Engineer: Which surface of the target does the binder cover?

Analyst: The target is an acylphosphatase from Saccharospirillaceae, and the antibody Fv covers several strands, a neighbouring helix and a loop. All structures and outcomes here are computed, with no experimental confirmation.

Engineer: The target sequence is: MLCMKAWVYGKVQGVGYRMYCRKRARELGVAGYAQNLPDGRVEVLMYGEEDALSAMIDSLHEGPRFSQVLGVDVERVSTGETPPQGFMTG

The starting Fv is: VH: QVQLVQSGAEVRKPGASTKVSCKASGYTFTYKSIHWVRQAPGQGLEWMGIIKPYNGRATYAQKLQGRVTMTRDTSTSTVYMELSSLRSEDTAVYYCARILPYPSGKTPGFAYWGQGTLVTVSS VL: QSVLTQPSSVSGTPGQRVTISCSGSSSISDGTFRNWYQQLPGTAPKLLIYGNDVRASGVPDRFSGSKSGTSASLAISGLQSEDEADYYCAAIDLSLLEYVFGGGTKLTVL

In silico complex, binder last:
Amino acid sequence: MLCMKAWVYGKVQGVGYRMYCRKRARELGVAGYAQNLPDGRVEVLMYGEEDALSAMIDSLHEGPRFSQVLGVDVERVSTGETPPQGFMTG
Amino acid sequence: QVQLVQSGAEVRKPGASTKVSCKASGYTFTYKSIHWVRQAPGQGLEWMGIIKPYNGRATYAQKLQGRVTMTRDTSTSTVYMELSSLRSEDTAVYYCARILPYPSGKTPGFAYWGQGTLVTVSS
Amino acid sequence: QSVLTQPSSVSGTPGQRVTISCSGSSSISDGTFRNWYQQLPGTAPKLLIYGNDVRASGVPDRFSGSKSGTSASLAISGLQSEDEADYYCAAIDLSLLEYVFGGGTKLTVL
């Protein structure tokens, strides 16, 4: 199990991006969240198996119809004592 | 430590192409986008585009669309910027750049820059 | 012209406070953050301020940034001779999906 954060730049707010992330995360068994940031980015926390996170990152680069993903930057992060359960939007 | 090391200076004739490389080290190459920024002599900074090394997809500044191509080679952790149909106004220092490591809640800026590559276009 | 407008030059004497403005055109969102870069002659730009008001690592606290609406400002207090440089503001233009730089401001320390 790995924990990663991603920051997604582009036309990614108000286009269904966070709901797209939740749907993909649930299909892949990835826990975490997708959250709009005040600067127009989406922050995504991803906790899951390595292959599932790789597939999730693929999905982040694609985005839903009507999004335009300019860039995706990823960092490995340390897990807390309690891993996230489910995948939330905010 | 993050480093971006660029290829050396070039002299080209109008109508030719140039291809500048940027070798990245000190981080996971596919996790971070690489930007290209140029600066003509005595002029300001001009953003050229961004490449995502993860999948090789790029987005270019509208004014350069059709003349610029960005590619990458994950085996060498290197990105490339190719500018075609060169004109004298393309004479500039070309930089690759990468954003800060993750800052909480605020838009990052370009903290890591290559040393720059002077491309001179002359007849 | 440029989406981000800066004065072409500003000047001050050692110890003074100077400000450099950066005005966004109507195409720049109020929510779009400003970054600031210092460029010494013959060198790559150096990030000073990101997210409107956060100093990058190693930047002295006499440099500060602020933003109100589409206008931003870089302030340099206690001006020193080594502050003589070109300064650029930057933002992302979400309507074009591009990063943009202001035209730059030459700071002269008299």
């Amino acid at each position: 199990m790995l924990c990663m954060k991603a920051w997604v730049y582009g036309k990614v707010q108000g286009v269904g991006y966070r709901m797209y992330c939740r749907k993909r995360a649930r299909e892949l068994g990835v826990a975490g969240y997708a959250q709009n940031l005040p600067d127009g980015r989406v922050e995504v926390l991803m906790y899951g198996e390595e292959d599932a996170l790789s597939a999730m990152i693929d999905s982040l680069h694609e985005g839903p119809r009507f999004s335009q993903v300019l860039g995706v930057d990823v960092e490995r992060v340390s897990t807390g004592e309690t891993p996230p359960q489910g995948f939330m939007t905010g | 430590q993050v480093q971006l090391v660029q290829s050396g200076a070039e002299v080209r004739k109008p109508g030719a192409s140039t291809k500048v490389s940027c070798k990245a080290s000190g981080y996971t190459f596919t996790y971070k986008s690489i930007h290209w920024v140029r600066q003509a002599p005595g002029q300001g900074l001009e953003w050229m585009g961004i490449i995502k090394p993860y999948n090789g997809r790029a987005t270019y500044a509208q004014k350069l669309q059709g003349r610029v191509t960005m590619t990458r080679d994950t085996s060498t952790s290197t990105v490339y910027m190719e500018l075609s149909s060169l004109r004298s106004e393309d004479t500039a220092v070309y930089y690759c750049a990468r954003i800060l490591p993750y800052p909480s809640g605020k838009t990052p800026g370009f903290a890591y820059w290559g040393q720059g590559t002077l491309v001179t276009v002359s007849s | 012209q440029s989406v981000l407008t800066q004065p072409s030059s500003v000047s001050g004497t050692p110890g003074q406070r100077v400000t450099i403005s950066c005005s966004g055109s109507s195409s720049i969102s109020d929510g779009t953050f400003r970054n600031w870069y210092q460029q010494l002659p013959g060198t790559a730009p150096k990030l000073l301020i990101y997210g409107n008001d956060v100093r990058a690592s190693g930047v002295p606290d006499r440099f500060s940034g602020s933003k109100s609406g589409t206008s931003a400002s870089l302030a340099i207090s206690g001006l020193q001779s080594e502050d003589e440089a070109d300064y650029y503001c930057a933002a992302i233009d979400l309507s074009l999906l591009e990063y943009v730089f202001g035209g730059g401001t030459k700071l002269t320390v008299l």

Analyst: H: and L: mark the binder's heavy and light chains, each numbered sequentially; unprefixed residues are the target's. Each mutant is compared with the parent, the best design so far.

Engineer: Which way does affinity move with H:serine 33 to glutamate and L:phenylalanine 33 to asparagine?

Analyst: It is predicted to stay put, so the parent stands. H:Glu33 trades serine's hydrogen bonds to Asp73 for bonds to Tyr9 and the Val72 backbone, but brings negative charge near Asp73. L:Asn33 gives up packing on Pro38 and Asp39. Gains and losses may cancel.

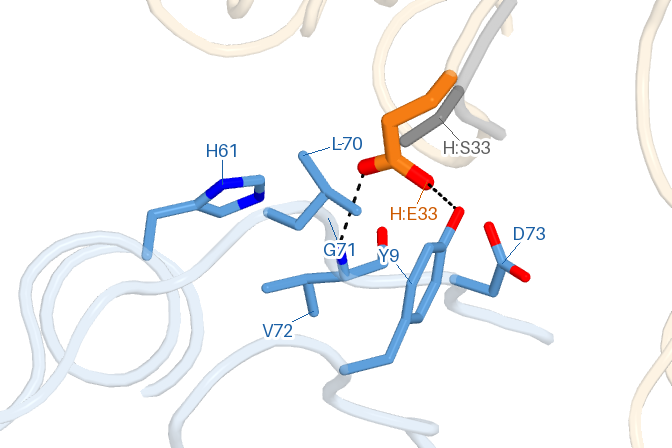
H:serine 33 to glutamate near Tyr9, Val72 and Asp73, with the old side chain gray, the new orange and target residues blue. Dashes in these pictures mark polar contacts in a single prediction; a bond that most other predictions lack is treated as absent in the text.

Engineer: Do H:proline 103 to serine and L:tyrosine 99 to lysine compromise binding?

Analyst: Yes, predicted binding weakens. The old residues graze Arg41 and Tyr9 respectively, and neither replacement holds a contact. Such small losses explain little.

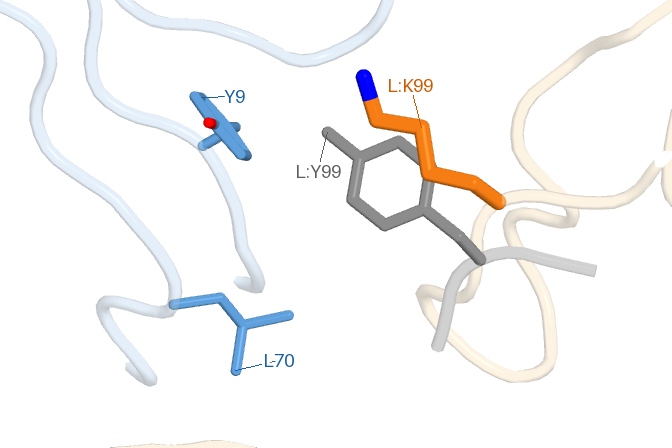
L:tyrosine 99 to lysine, with Tyr9 and Leu70.

Engineer: H:isoleucine 50 to valine and L:phenylalanine 33 to tyrosine: keep or toss?

Analyst: Toss; modelled binding worsens. The smaller H:Val50 still meets Leu70, but L:Leu97 loses its contact there, and L:Tyr33 keeps Asp39 while losing Pro38. Thinner hydrophobic packing may be the cost.

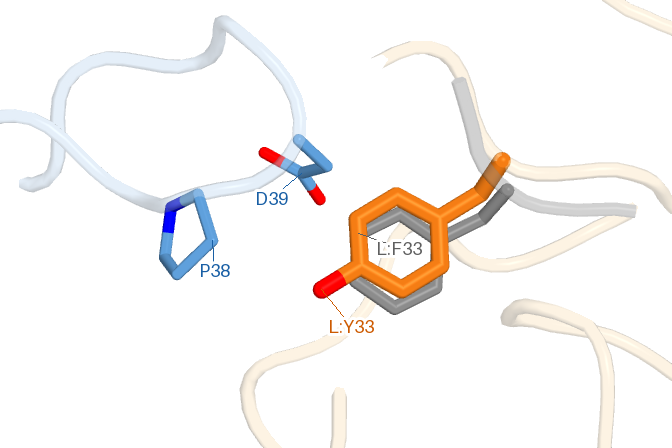
L:phenylalanine 33 to tyrosine, with Pro38 and Asp39.

Engineer: Do H:tyrosine 102 to serine and L:isoleucine 92 to leucine push affinity up or down?

Analyst: Up, in the prediction, making this the parent. The contacts don't show why: serine surrenders a hydrogen bond to Lys5 and packing on Lys5, Trp7 and Glu75, while L:Leu92 only begins to brush Leu70. Perhaps a smaller residue lets CDR-H3 settle.

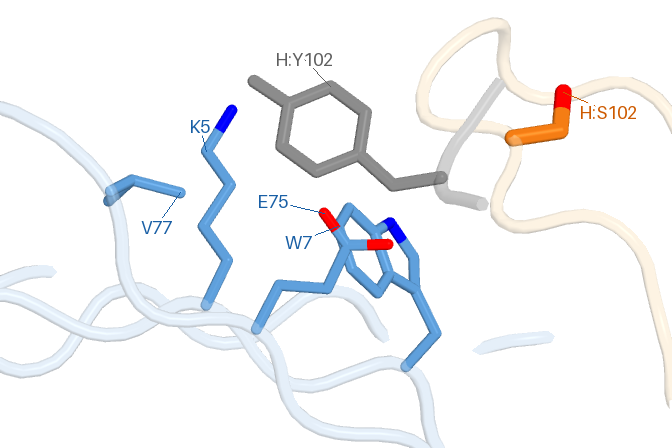
H:tyrosine 102 to serine, with Lys5, Trp7 and Glu75.

Engineer: Do H:asparagine 55 to leucine and L:glycine 31 to tyrosine compromise recognition?

Analyst: Yes, computed recognition suffers. H:Leu55 stays peripheral, near Asp58 and His61, and L:Tyr31 loses glycine's faint contact with Pro38. H:Lys52 even gains contacts with Leu70, so the decline lacks a clear explanation.

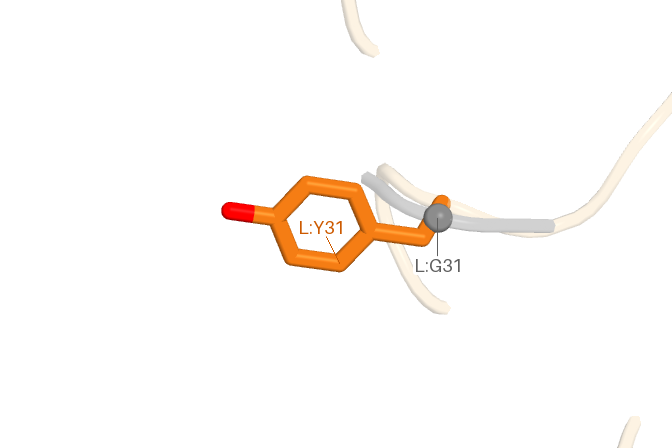
L:glycine 31 to tyrosine, with no target residue close enough to draw.

Engineer: Where does affinity go with H:tyrosine 31 to valine and H:serine 102 to aspartate?

Analyst: Sharply downward, by prediction. H:Val31 preserves the backbone hydrogen bond and packing with Val74. H:Asp102 loses a light touch on Trp7 and may be repelled by acidic Asp73 and Glu75, though neither replacement is isolated.

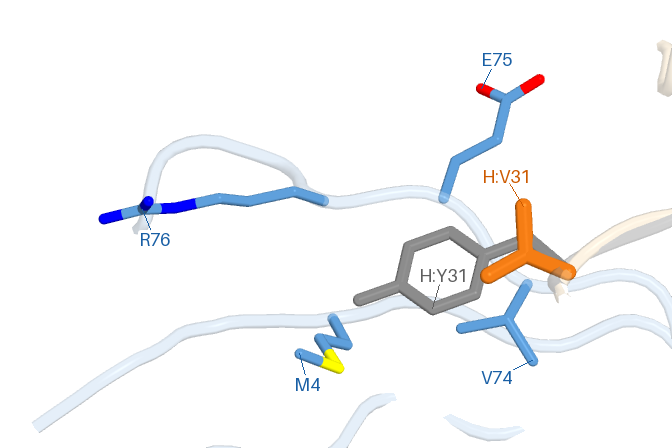
H:tyrosine 31 to valine, with Met4, Val74 and Arg76.

Engineer: Tell me if H:tyrosine 31 to leucine and H:proline 101 to valine hurt binding.

Analyst: No, predicted binding is about the same, and the parent stays. H:Leu31 retains both Val74 contacts; a backbone bond needs no particular side chain. H:Val101 extends packing from Glu75 to Trp7 and Asp73, while H:Thr107 stops packing on Asp39.

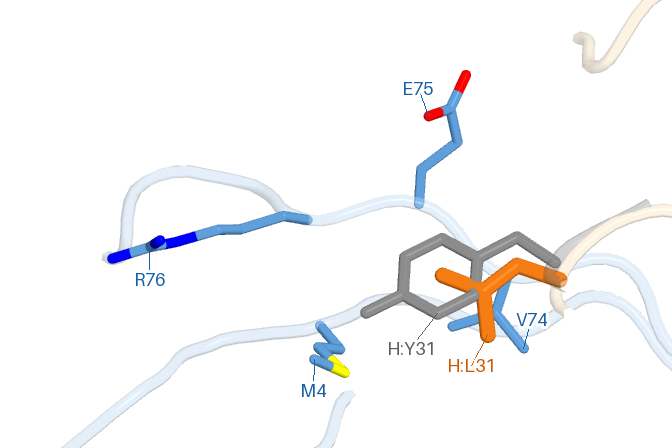
H:tyrosine 31 to leucine, with Val74, Glu75 and Arg76.

Engineer: Keep or toss H:tyrosine 54 to threonine with H:proline 108 to glutamate?

Analyst: Toss; expected binding is far worse. Tyrosine lies along the helix, packing on Ile57, Asp58 and His61 and hydrogen bonding to Ser54 and Asp58. Threonine seems too short, barely reaching His61. H:Glu108 also loses proline's packing on Arg41, and H:Lys52 its bond to Val69.

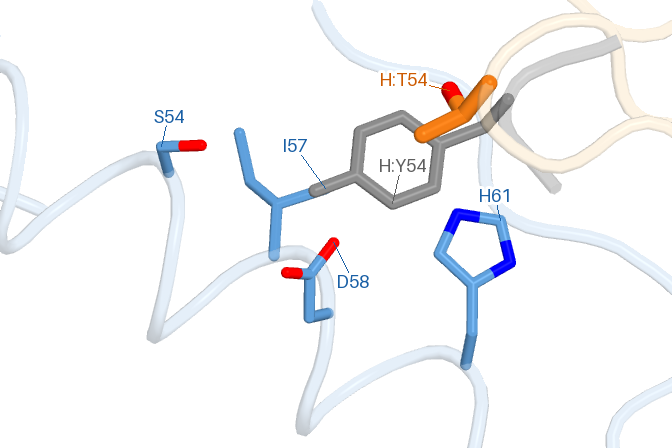
H:tyrosine 54 to threonine, with Ser54, Ile57, Asp58 and His61.

Engineer: What's your opinion of H:lysine 32 to arginine with H:asparagine 55 to serine: up or down?

Analyst: Down, as modelled. Arginine repeats lysine's contacts, including the Glu75 salt bridge, and serine still skims His61. L:Leu97 leaves Leu70 while H:Lys52 engages it, but the cause remains unclear.

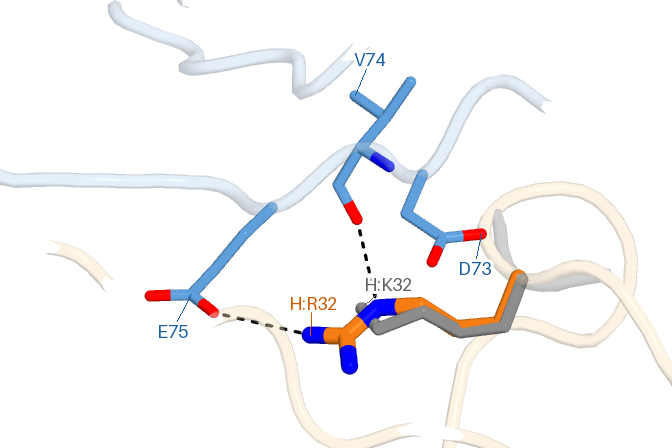
H:lysine 32 to arginine, with Asp73, Val74 and Glu75.

Engineer: Is recognition compromised by H:tyrosine 31 to leucine with H:isoleucine 50 to arginine?

Analyst: Severely, the prediction says, and no reliable bound arrangement emerges. H:Leu31 is tolerated in an earlier mutant, so suspicion falls on H:Arg50, a long, charged residue where isoleucine rests against hydrophobic Leu70.

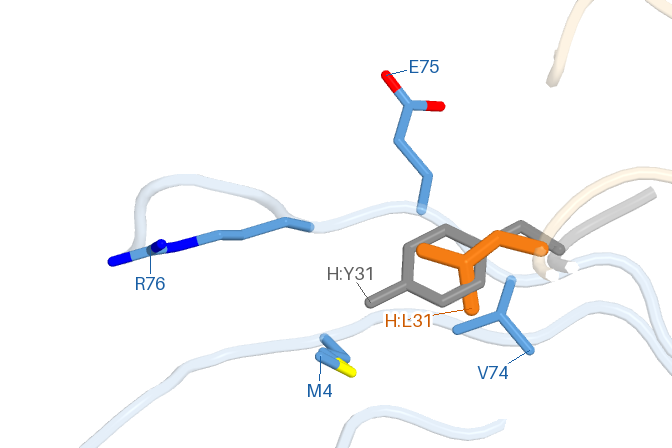
H:tyrosine 31 to leucine, with Met4, Val74 and Arg76.

Engineer: Which direction does affinity take with H:tyrosine 31 to aspartate and L:leucine 94 to alanine?

Analyst: Predicted affinity hardly moves, so the parent remains. H:Asp31 keeps the Val74 contacts and adds a salt bridge to Arg76. That may offset losing L:Leu94's packing on Gly10 and H:Arg57's salt bridge to Glu62.

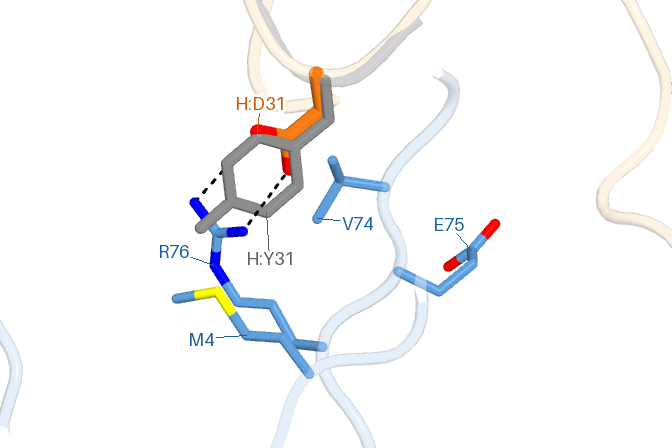
H:tyrosine 31 to aspartate, with Val74 and Arg76.

Engineer: Does binding suffer from H:serine 33 to asparagine and L:isoleucine 28 to leucine?

Analyst: No, it is predicted to strengthen, and both replacements carry forward. H:Asn33 keeps the backbone bond with Asp73, adds hydrogen bonds to Asp73 and the Val72 backbone, and packs on Gly71. It reaches the strand as glutamate does, without the charge. L:28 makes no steady contact either way, so asparagine is the likelier contributor.

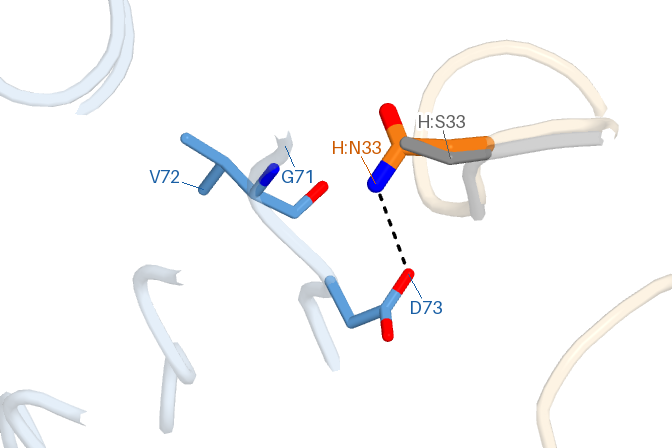
H:serine 33 to asparagine, with Gly71, Val72 and Asp73.

Engineer: H:tyrosine 31 to aspartate and H:lysine 32 to tyrosine: keep or toss?

Analyst: Toss; computed binding falls steeply, leaving no trustworthy model of the complex. Since H:Asp31 is tolerated earlier, losing H:Lys32 is the likelier problem. It packs on Asp73, bonds to the Val74 backbone and supplies positive charge beside an acidic strand.

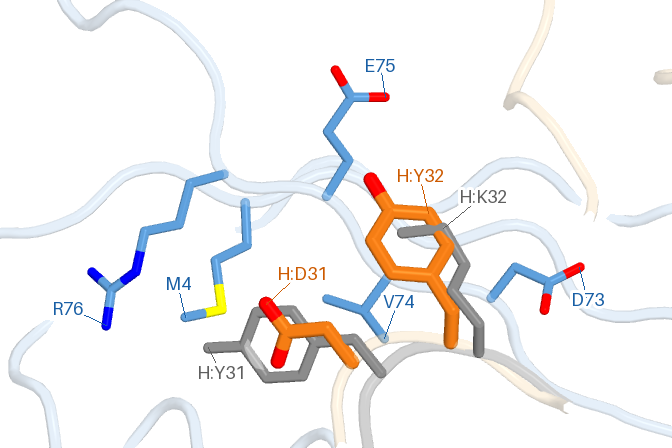
H:tyrosine 31 to aspartate and H:lysine 32 to tyrosine, with Asp73, Val74, Glu75 and Arg76.

Engineer: Would H:tyrosine 54 to arginine and H:proline 103 to aspartate raise or lower affinity?

Analyst: Raise it, by prediction, giving a new parent. H:Arg54 still reaches Ser54, Ile57 and His61, and turns the Asp58 hydrogen bond into a salt bridge. H:Asp103 forms backbone hydrogen bonds with Trp7 and Arg41, where proline makes only faint contacts. H:Lys32 gains a salt bridge to Asp73 as H:Asn33 loses its bonds there. Either replacement could be responsible.

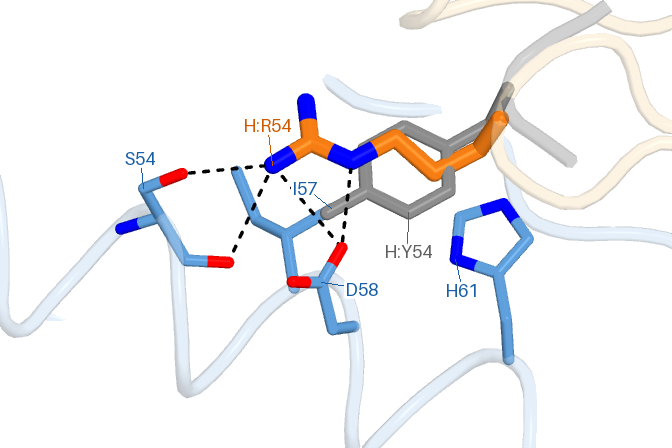
H:tyrosine 54 to arginine, with Ser54, Ile57, Asp58 and His61.

Engineer: Do H:serine 104 to asparagine and H:glycine 105 to aspartate impair recognition?

Analyst: No, modelled recognition is essentially unaffected, and the parent is retained. H:Asn104 swaps a hydrogen bond to Glu43 for glancing contacts, and H:Asp105 only skims Arg41. H:Lys106 gains a backbone bond with Arg41 while H:Asp103 loses its bond with Trp7, plausibly an even trade.

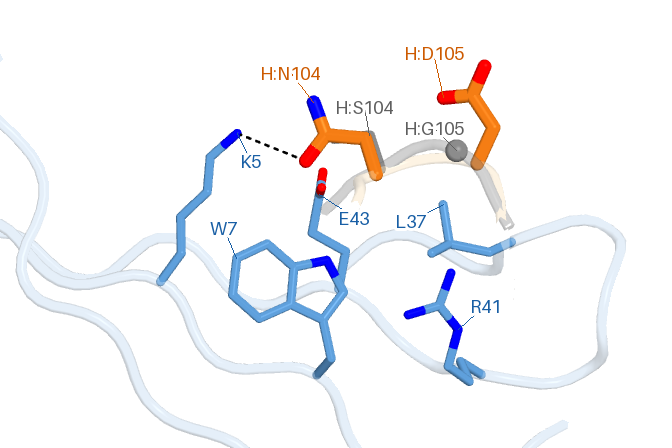
H:serine 104 to asparagine and H:glycine 105 to aspartate, with Trp7, Arg41 and Glu43.

Engineer: Which design is best overall?

Analyst: The current parent, carrying H:Asn33, H:Arg54, H:Ser102, H:Asp103, L:Leu28 and L:Leu92. It is predicted to bind far better than the start, with a confidently modelled interface.

Its sequence is: VH: QVQLVQSGAEVRKPGASTKVSCKASGYTFTYKNIHWVRQAPGQGLEWMGIIKPRNGRATYAQKLQGRVTMTRDTSTSTVYMELSSLRSEDTAVYYCARILPSDSGKTPGFAYWGQGTLVTVSS VL: QSVLTQPSSVSGTPGQRVTISCSGSSSLSDGTFRNWYQQLPGTAPKLLIYGNDVRASGVPDRFSGSKSGTSASLAISGLQSEDEADYYCAALDLSLLEYVFGGGTKLTVL

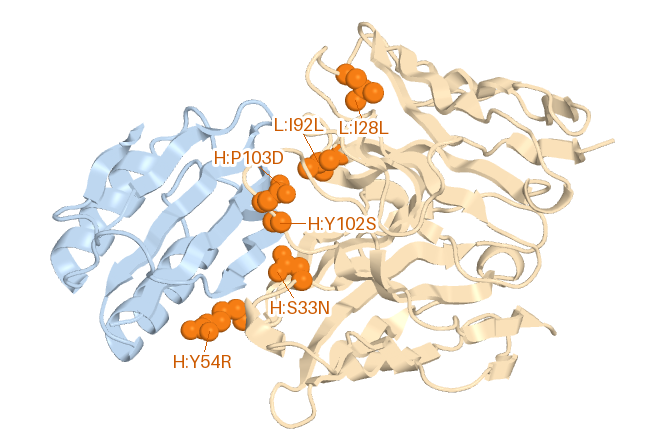
The final complex, target pale blue and binder pale orange, with side chains that differ from the start as orange spheres.

Engineer: What does this target want from a binder?

Analyst: Along the strand from Gly71 to Glu75, the predictions favor a backbone bond from H:31, which accepts several side chains, lysine at H:32 for the acids, and neutral, polar asparagine at H:33. On the helix they favor a long residue at H:54, with arginine pairing with Asp58. Around Leu70 they favor hydrophobic packing from H:Ile50, L:Leu92 and L:Leu97. In CDR-H3 they favor small, neutral H:Ser102 beside Trp7 and Asp73, with H:Asp103 bonding to Trp7 and Arg41.

They count against arginine at H:50, tyrosine at H:32, aspartate at H:102 and a short residue at H:54. Because the replacements come in pairs, each of these preferences is an inference.